The target is an ATP-binding protein from Streptosporangiaceae.

Target sequence: MIAFQESWPITGDLPRLRRAVRRYAAAAGLAGQRLERVVLAVHEALANVVEHGGATGTLLLTRTGSDLVIDVTDVRGTLSAAHLPDRPPPRPERLDEGMGLWLIGRLVDAAAVDQRPGCSRIRLRMRLPAAPSAG

Starting antibody Fv, numbered sequentially along each chain: VH: QVQLVQSGAEVKKPGSSVKVSCKVSGGDFKFDTINWVRQAPGQGLEWMGRIIATNGRTNYAQKFQGRVTITADESTSTAYMELSSLRSEDTAVYYCARGVVGKPMDIWGQGTMVTVSS VL: DIQMTQSPSSLSASVGDRVTITCQASQDINKFLNWYQHKPGKAPNLLISDASTLQTGVPSRFSGSGSGTHFTFTISSLQPEDIATYYCQHFSYRPPLTFGQGTKLEIK

The predicted pose of the binder on its target:
């Protein structure tokens, strides 16, 4: 049983944050490629906060009924479209070479950036499998 | 069950401007990319441009660069396409179409007929 | 800009026939290609994304294949309701996200 919502401060220890995401998403019912995709998407989002945000942000994991929603927030609001390319990489088969919002959007069910003064947020959404008793 | 509802038909004179609206309902507008596509009589589909709703970034086809402006109002979940310096060849049905970043345009508005005549 | 060229421009076929439409991109677009069906008086309808992925609710007689610069759209057994104009479109990074010129399909 996992918490309805779980929050983590963003630090440079990305492997630790990825393990937290993997554990939470797996407990929520994601498996296989969908699990690996969400972990990779969150890694890209976290890397952008660490590289370009310059400050501690927040990783928020939420179960909203049938969805897993993941928010990566940079509390200084310094993320921009220039840091999150909205185009495929030159070599799409190599996902480790500069992913952006385009690749994040290919990995998850939906992705968006919400940028306001003093806060930038990357929101990811994954549909969860139906509960066993739902049929 | 996302739906896109466009503003009604318009008749315009050459040299004027038209602004077509596209209201998105039943979804979360923050995730949306709104594209504009037109079809002139007897012609094929022509992509005009898009806006990524959450950050306002736009891309326009070169043919329309300088004449088209695409905007979005997050508070009303509405995108707009304004085409200026209208000519008779701009007579067309104008569609808005929704996708999310990295994904195809899967939901379309009903279309807005714009007629440019003197 | 990436140019999309469809062949043929128009096509007549009988109910039950196999119909094939091709699309060429002027640059490598991987598999980032869509197929749309457009009937008069209606909005375009997405049938296939990513060259071969059939959209929910689309009959299995529709299929697509290809990658790189050459793509094929097939209707395995033509039905009367398939009268429409069919468009390919790339949706790779490089705007404009151009459409092919269209293939008008008629039933004999």

All structures and binding outcomes here are computational estimates, and none has been measured.

## Light Y93P

Does light Y93P favour or disfavour complex formation? It favours it, the prediction says. Light Tyr93 in CDR-L3 rests against the target's Arg87 and Pro88, whereas proline, in a shifted pose, meets the helix residues Met99 and Trp102. This nonpolar fit may outweigh the loss of heavy Lys30's salt bridge to target Asp114. The mutant becomes the running best.

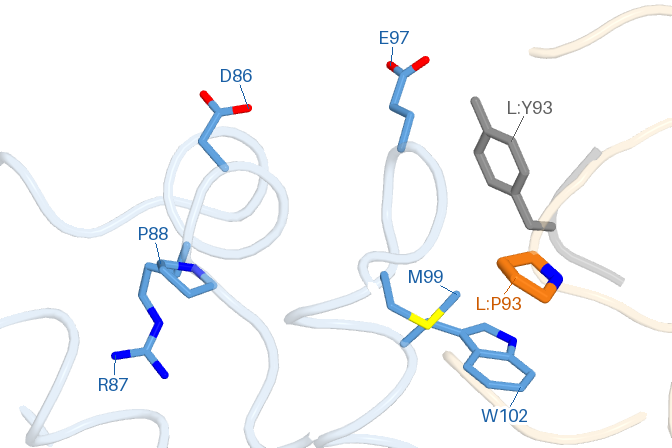
Light Y93P near target Arg87, Pro88, Met99 and Trp102, with the old side chain gray, the new one orange and target residues blue. Throughout, dashed lines are the polar contacts of just the one model drawn; the text counts only contacts that most of the models share.

## Heavy T54S

Would you expect heavy T54S to loosen the binder's hold? No, the modelled hold tightens. In CDR-H2, serine keeps threonine's hydrogen bond to the backbone of target Val113 but gives up contact with Ala112, and heavy Lys30 regains its salt bridge. The hydroxyl seems to be what counts, and shedding the methyl may ease the fit against the strand. The substitution is kept.

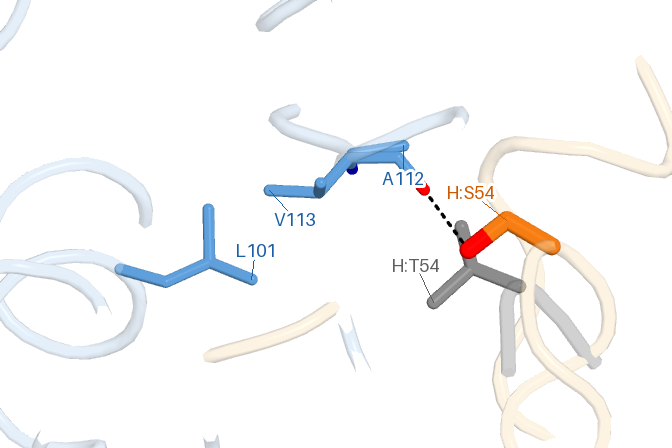
Heavy T54S beside target Leu101, Ala112 and Val113.

## Light F91Y

Does light F91Y leave affinity intact? Yes, predicted affinity is about the same. Light Phe91 in CDR-L3 only grazes target Arg106, while tyrosine hydrogen-bonds to it. The new bond brings no evident gain, perhaps because it merely replaces one with water. The running best is unchanged.

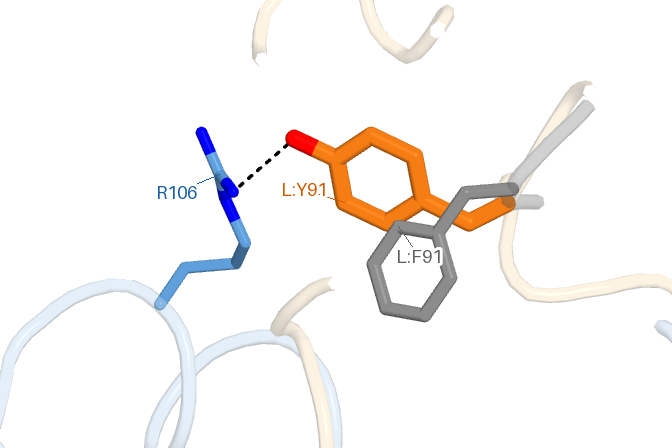
Light F91Y beside target Arg106.

## Heavy K30E and light S92G

In what direction, if any, do heavy K30E and light S92G move binding? Upward, as computed. In CDR-H1, lysine's salt bridge to target Asp114 gives way to glutamate's bridges with Arg121 and Arg123. Heavy Asp28 also pairs with target Arg125, and heavy Arg57 with target Glu97. Light position 92 in CDR-L3 brushes target Trp102 before and after.

An acid plausibly suits this arginine-rich strand, though this mutant cannot separate the two substitutions. Both are carried forward.

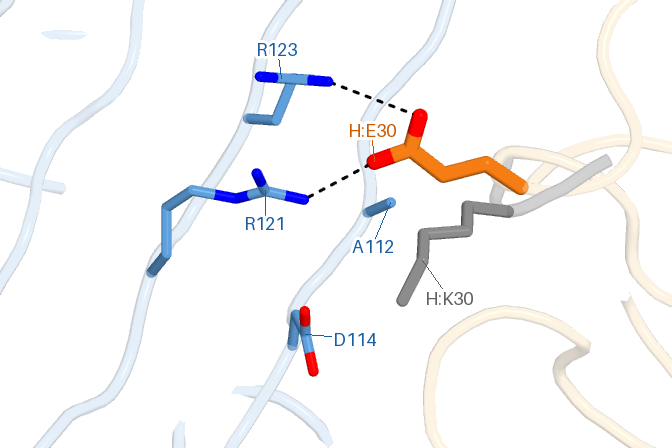
Heavy K30E among target Asp114, Arg121 and Arg123.

## Heavy E30D and N55Y

With heavy E30D and N55Y, is binding tightened or loosened? Loosened, by the look of the model. Aspartate loses glutamate's bridges to target Arg121 and Arg123, perhaps for lack of reach, and only skims Ala112. In CDR-H2, tyrosine trades asparagine's hydrogen bond to target Asp96 for contact with Leu84 and Val113. Either loss could be responsible, and neither substitution is kept.

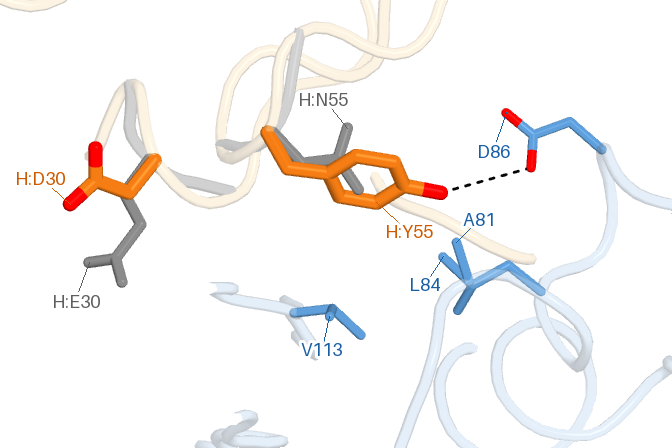
Heavy N55Y and E30D with target Leu84, Asp86 and Val113, the old binder laid onto the new pose.

## Heavy G102S

Is complex formation favoured or disfavoured by heavy G102S? It is predicted to be disfavoured. Heavy Gly102 in CDR-H3 hydrogen-bonds through its backbone to target Arg106. The mutant docks differently, with serine against target Phe4. The original fit may need glycine's small size or backbone freedom, and glycine stays.

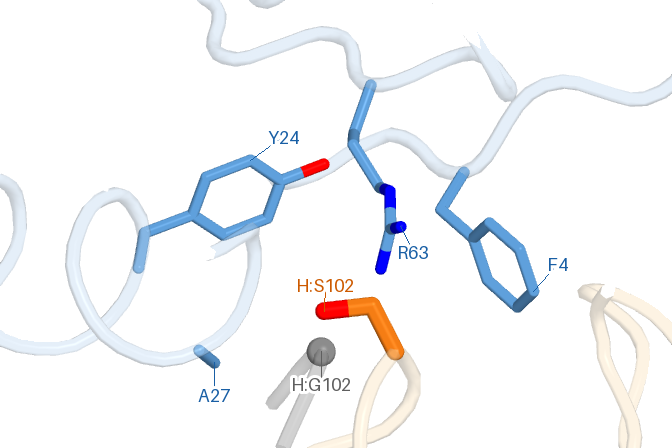
Heavy G102S with target Phe4, Tyr24, Ala27 and Arg63, the old binder laid onto the new pose.

## Heavy F31W and light G92E

Would you expect heavy F31W with light G92E to loosen the hold? Yes, the computed hold loosens. Heavy Phe31 in CDR-H1 lies across target Ala110, Ala111, Ala112, Arg123 and Arg125. Tryptophan covers the same patch and adds Leu124, but the salt bridges of heavy Asp28 and Arg57 disappear. Light Glu92 loses glycine's faint touch on target Trp102. The larger ring may displace its neighbours, though the glutamate could also be at fault. Both are dropped.

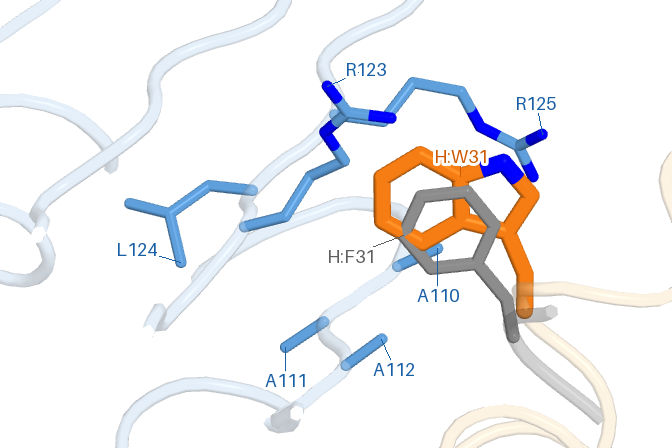
Heavy F31W over target Ala110 to Ala112 and Arg123 to Arg125.

## Heavy F31S and light F91W

Do heavy F31S and light F91W leave affinity intact? No, predicted affinity drops sharply. In the running best, heavy Phe31 covers the target's alanine patch and light Phe91 leans on target Trp102. The mutant cannot be placed reliably, so its contacts are unknown. Serine may leave the patch bare, or tryptophan may crowd the helix. The running best stands.

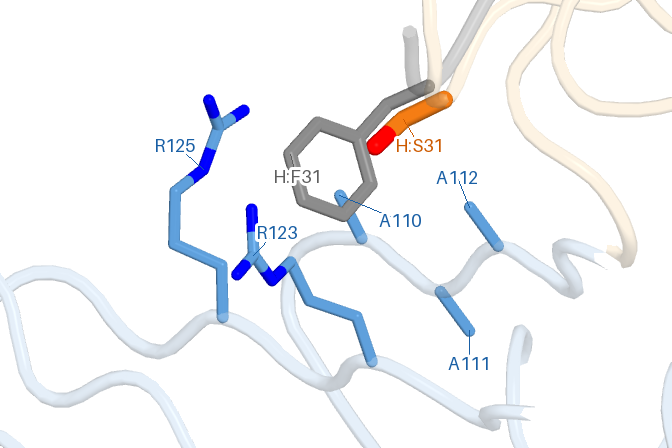
Heavy F31S near target Ala110 to Ala112, Arg123 and Arg125, the mutant laid onto the earlier pose.

## Heavy K103F and light G92I

Which way, if any, do heavy K103F and light G92I move binding? Steeply downward, in the prediction. Heavy Lys103 in CDR-H3 hydrogen-bonds to the backbone of target Gly105 and Val108, which a phenylalanine side chain cannot do. The binder settles elsewhere, with heavy Phe103 against target Tyr24, Ala27, Ala28 and Arg63, and light Ile92 against target Ile2. Losing the lysine anchor is a plausible but unisolated cause. Neither substitution is kept.

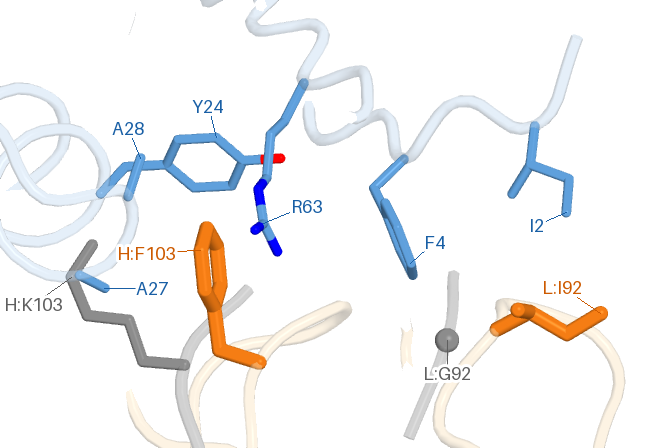
Heavy K103F and light G92I with target Ile2, Tyr24, Ala27, Ala28 and Arg63, the old binder laid onto the new pose.

## Heavy S54M and N55Y

With heavy S54M and N55Y, is binding tightened or loosened? Greatly loosened, going by the model. Heavy Ser54 and Asn55 hydrogen-bond to the target's Val113 backbone and Asp96, respectively. No dependable pose emerges for the mutant, so it is only an inference that these bulkier residues disrupt a close polar fit. Both are discarded.

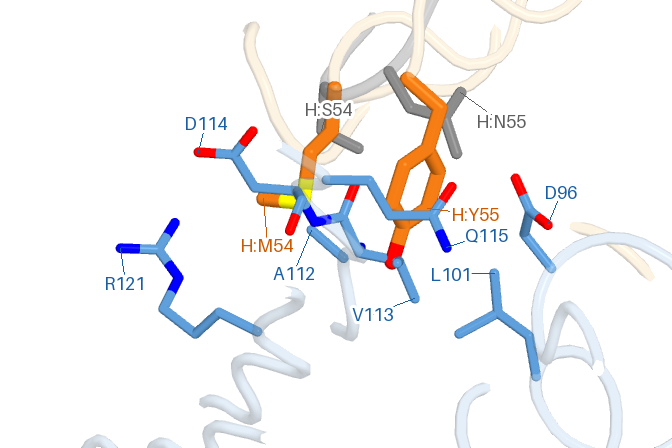
Heavy S54M and N55Y near target Asp96, Ala112 and Val113, the mutant laid onto the earlier pose.

## Heavy V100L and light F32L

Do heavy V100L and light F32L favour or disfavour complex formation? They favour it, as modelled. Heavy position 100 in CDR-H3 stays marginal, with valine skimming target Asp109 and Ala110 and leucine only Asp109. In CDR-L1, light Phe32 has no consistent contact by this stage, whereas leucine nestles against target Trp102. That nonpolar contact may explain the gain, although the substitutions are not tested apart. This mutant becomes the running best.

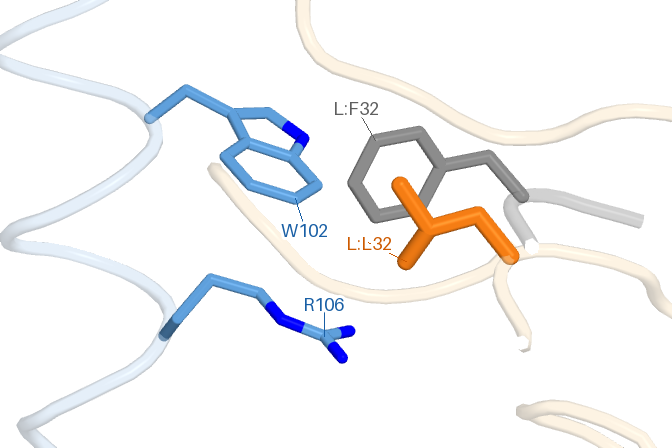
Light F32L beside target Trp102 and Arg106.

## Heavy L100D and light G92N

Would you expect heavy L100D with light G92N to loosen the hold? Yes, the predicted hold is far looser. The pose shifts, heavy Asp100 grazes target Asp109 and Ala110, and light Asn92 loses glycine's slight contact with target Trp102. One acid beside another may be unfavourable, but such faint contacts do not account for so large a drop. The running best remains.

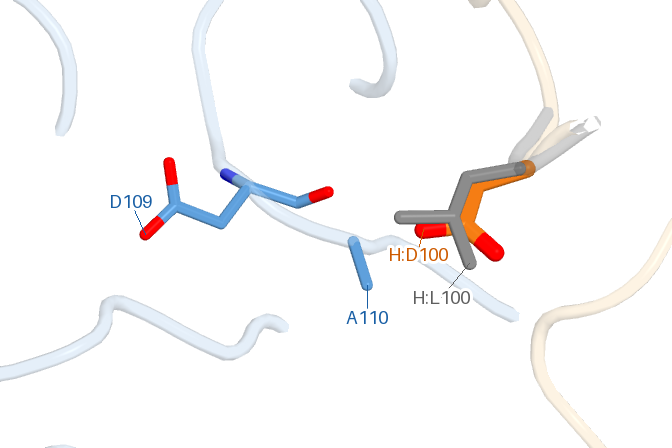
Heavy L100D near target Asp109 and Ala110, the old binder laid onto the new pose.

## Heavy E30D and F31L

Is affinity intact after heavy E30D and F31L? No, computed affinity falls a long way. Aspartate again misses the target's Arg121 and Arg123, and leucine keeps only Ala110 from the broad patch that phenylalanine covers. Losing charge pairing and surface coverage together probably undermines CDR-H1's grip. Neither substitution goes forward.

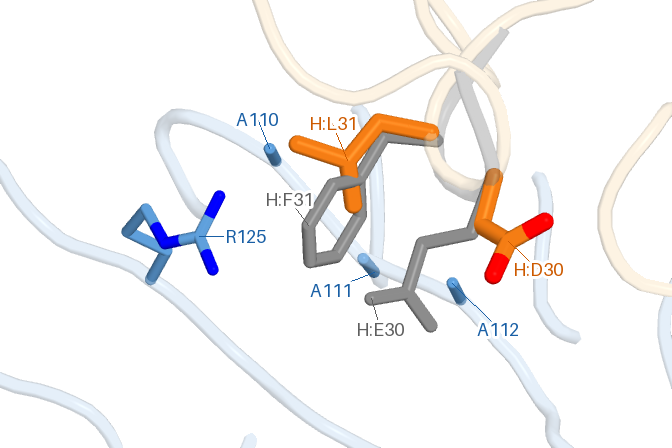
Heavy F31L and E30D with target Ala110 to Ala112 and Arg125, the old binder laid onto the new pose.

## Light G92S

In what direction, if any, does light G92S move binding? In neither, as predicted binding stays about level. Glycine hardly reaches target Trp102, and serine makes no lasting contact. Since this restores the starting residue at no evident cost, heavy K30E probably supplied the earlier gain it shared with light S92G. The running best keeps glycine.

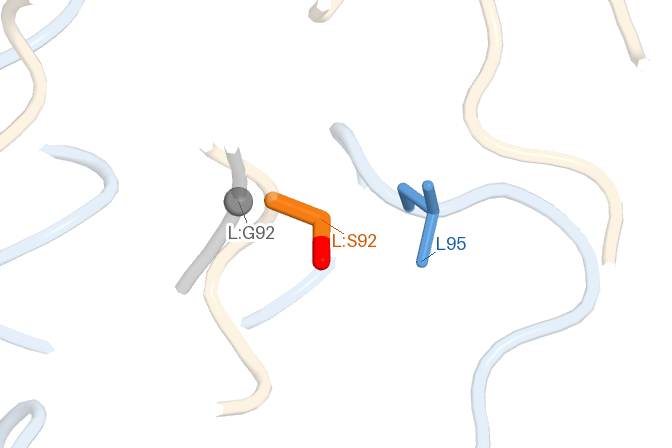
Light G92S near target Leu95, the old binder laid onto the new pose.

## Heavy F31M and light F91V

With heavy F31M and light F91V, is binding tightened or loosened? Loosened, the model suggests. Methionine touches the same target residues as heavy Phe31, and heavy Leu100 gains contact with target Ala110. Valine loses light Phe91's glancing contacts with target Trp102 and Arg106. These changes explain little, though a flexible chain may fit the patch less well than a flat ring. Both substitutions are dropped.

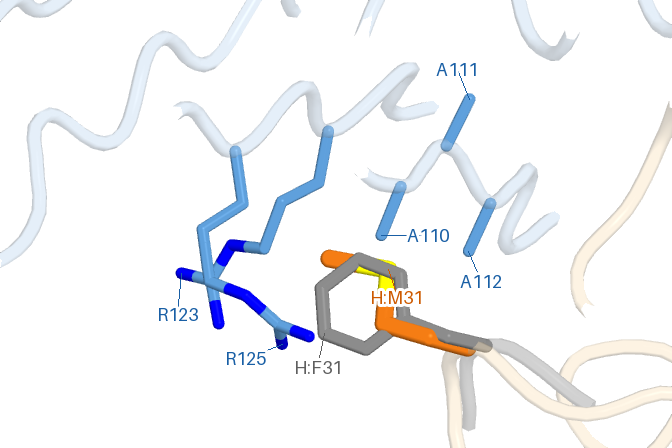
Heavy F31M over target Ala110 to Ala112, Arg123 and Arg125.

## What does this target want from a binder?

The best design overall carries heavy K30E, T54S and V100L with light F32L, S92G and Y93P. It is predicted to bind far better than the start, with a confidently modelled interface.

Final sequence: VH: QVQLVQSGAEVKKPGSSVKVSCKVSGGDFEFDTINWVRQAPGQGLEWMGRIIASNGRTNYAQKFQGRVTITADESTSTAYMELSSLRSEDTAVYYCARGLVGKPMDIWGQGTMVTVSS VL: DIQMTQSPSSLSASVGDRVTITCQASQDINKLLNWYQHKPGKAPNLLISDASTLQTGVPSRFSGSGSGTHFTFTISSLQPEDIATYYCQHFGPRPPLTFGQGTKLEIK

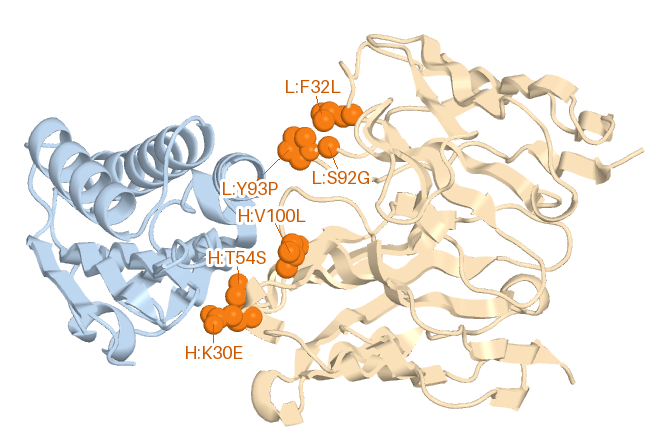
The whole final complex, with the target pale blue, the binder pale orange and side chains that differ from the start as orange spheres.

On the target's strands, the predictions favour acids facing the arginines: heavy Asp28 for Arg125, and the longer heavy Glu30 for Arg121 and Arg123. They favour phenylalanine at heavy 31 over target Ala110 to Ala112, and a small hydroxyl side chain at heavy 54 for the target's Val113 backbone.

Along the target's helix, they favour nonpolar side chains: light Leu32 and Pro93 around Trp102 and Met99, and heavy Val101 against Leu101. Heavy Gly102 and light Asp50 hold target Arg106, while heavy Lys103 bonds to the backbone of target Gly105 and Val108.

They disfavour serine at heavy 102. Mutants that shorten heavy Glu30, replace heavy Phe31 or Lys103, enlarge heavy 54 or 55, or put an acid at heavy 100 also fare worse, although each of those verdicts comes from paired substitutions. An added contact alone does not ensure better predicted binding, and the favoured designs keep these anchors in place.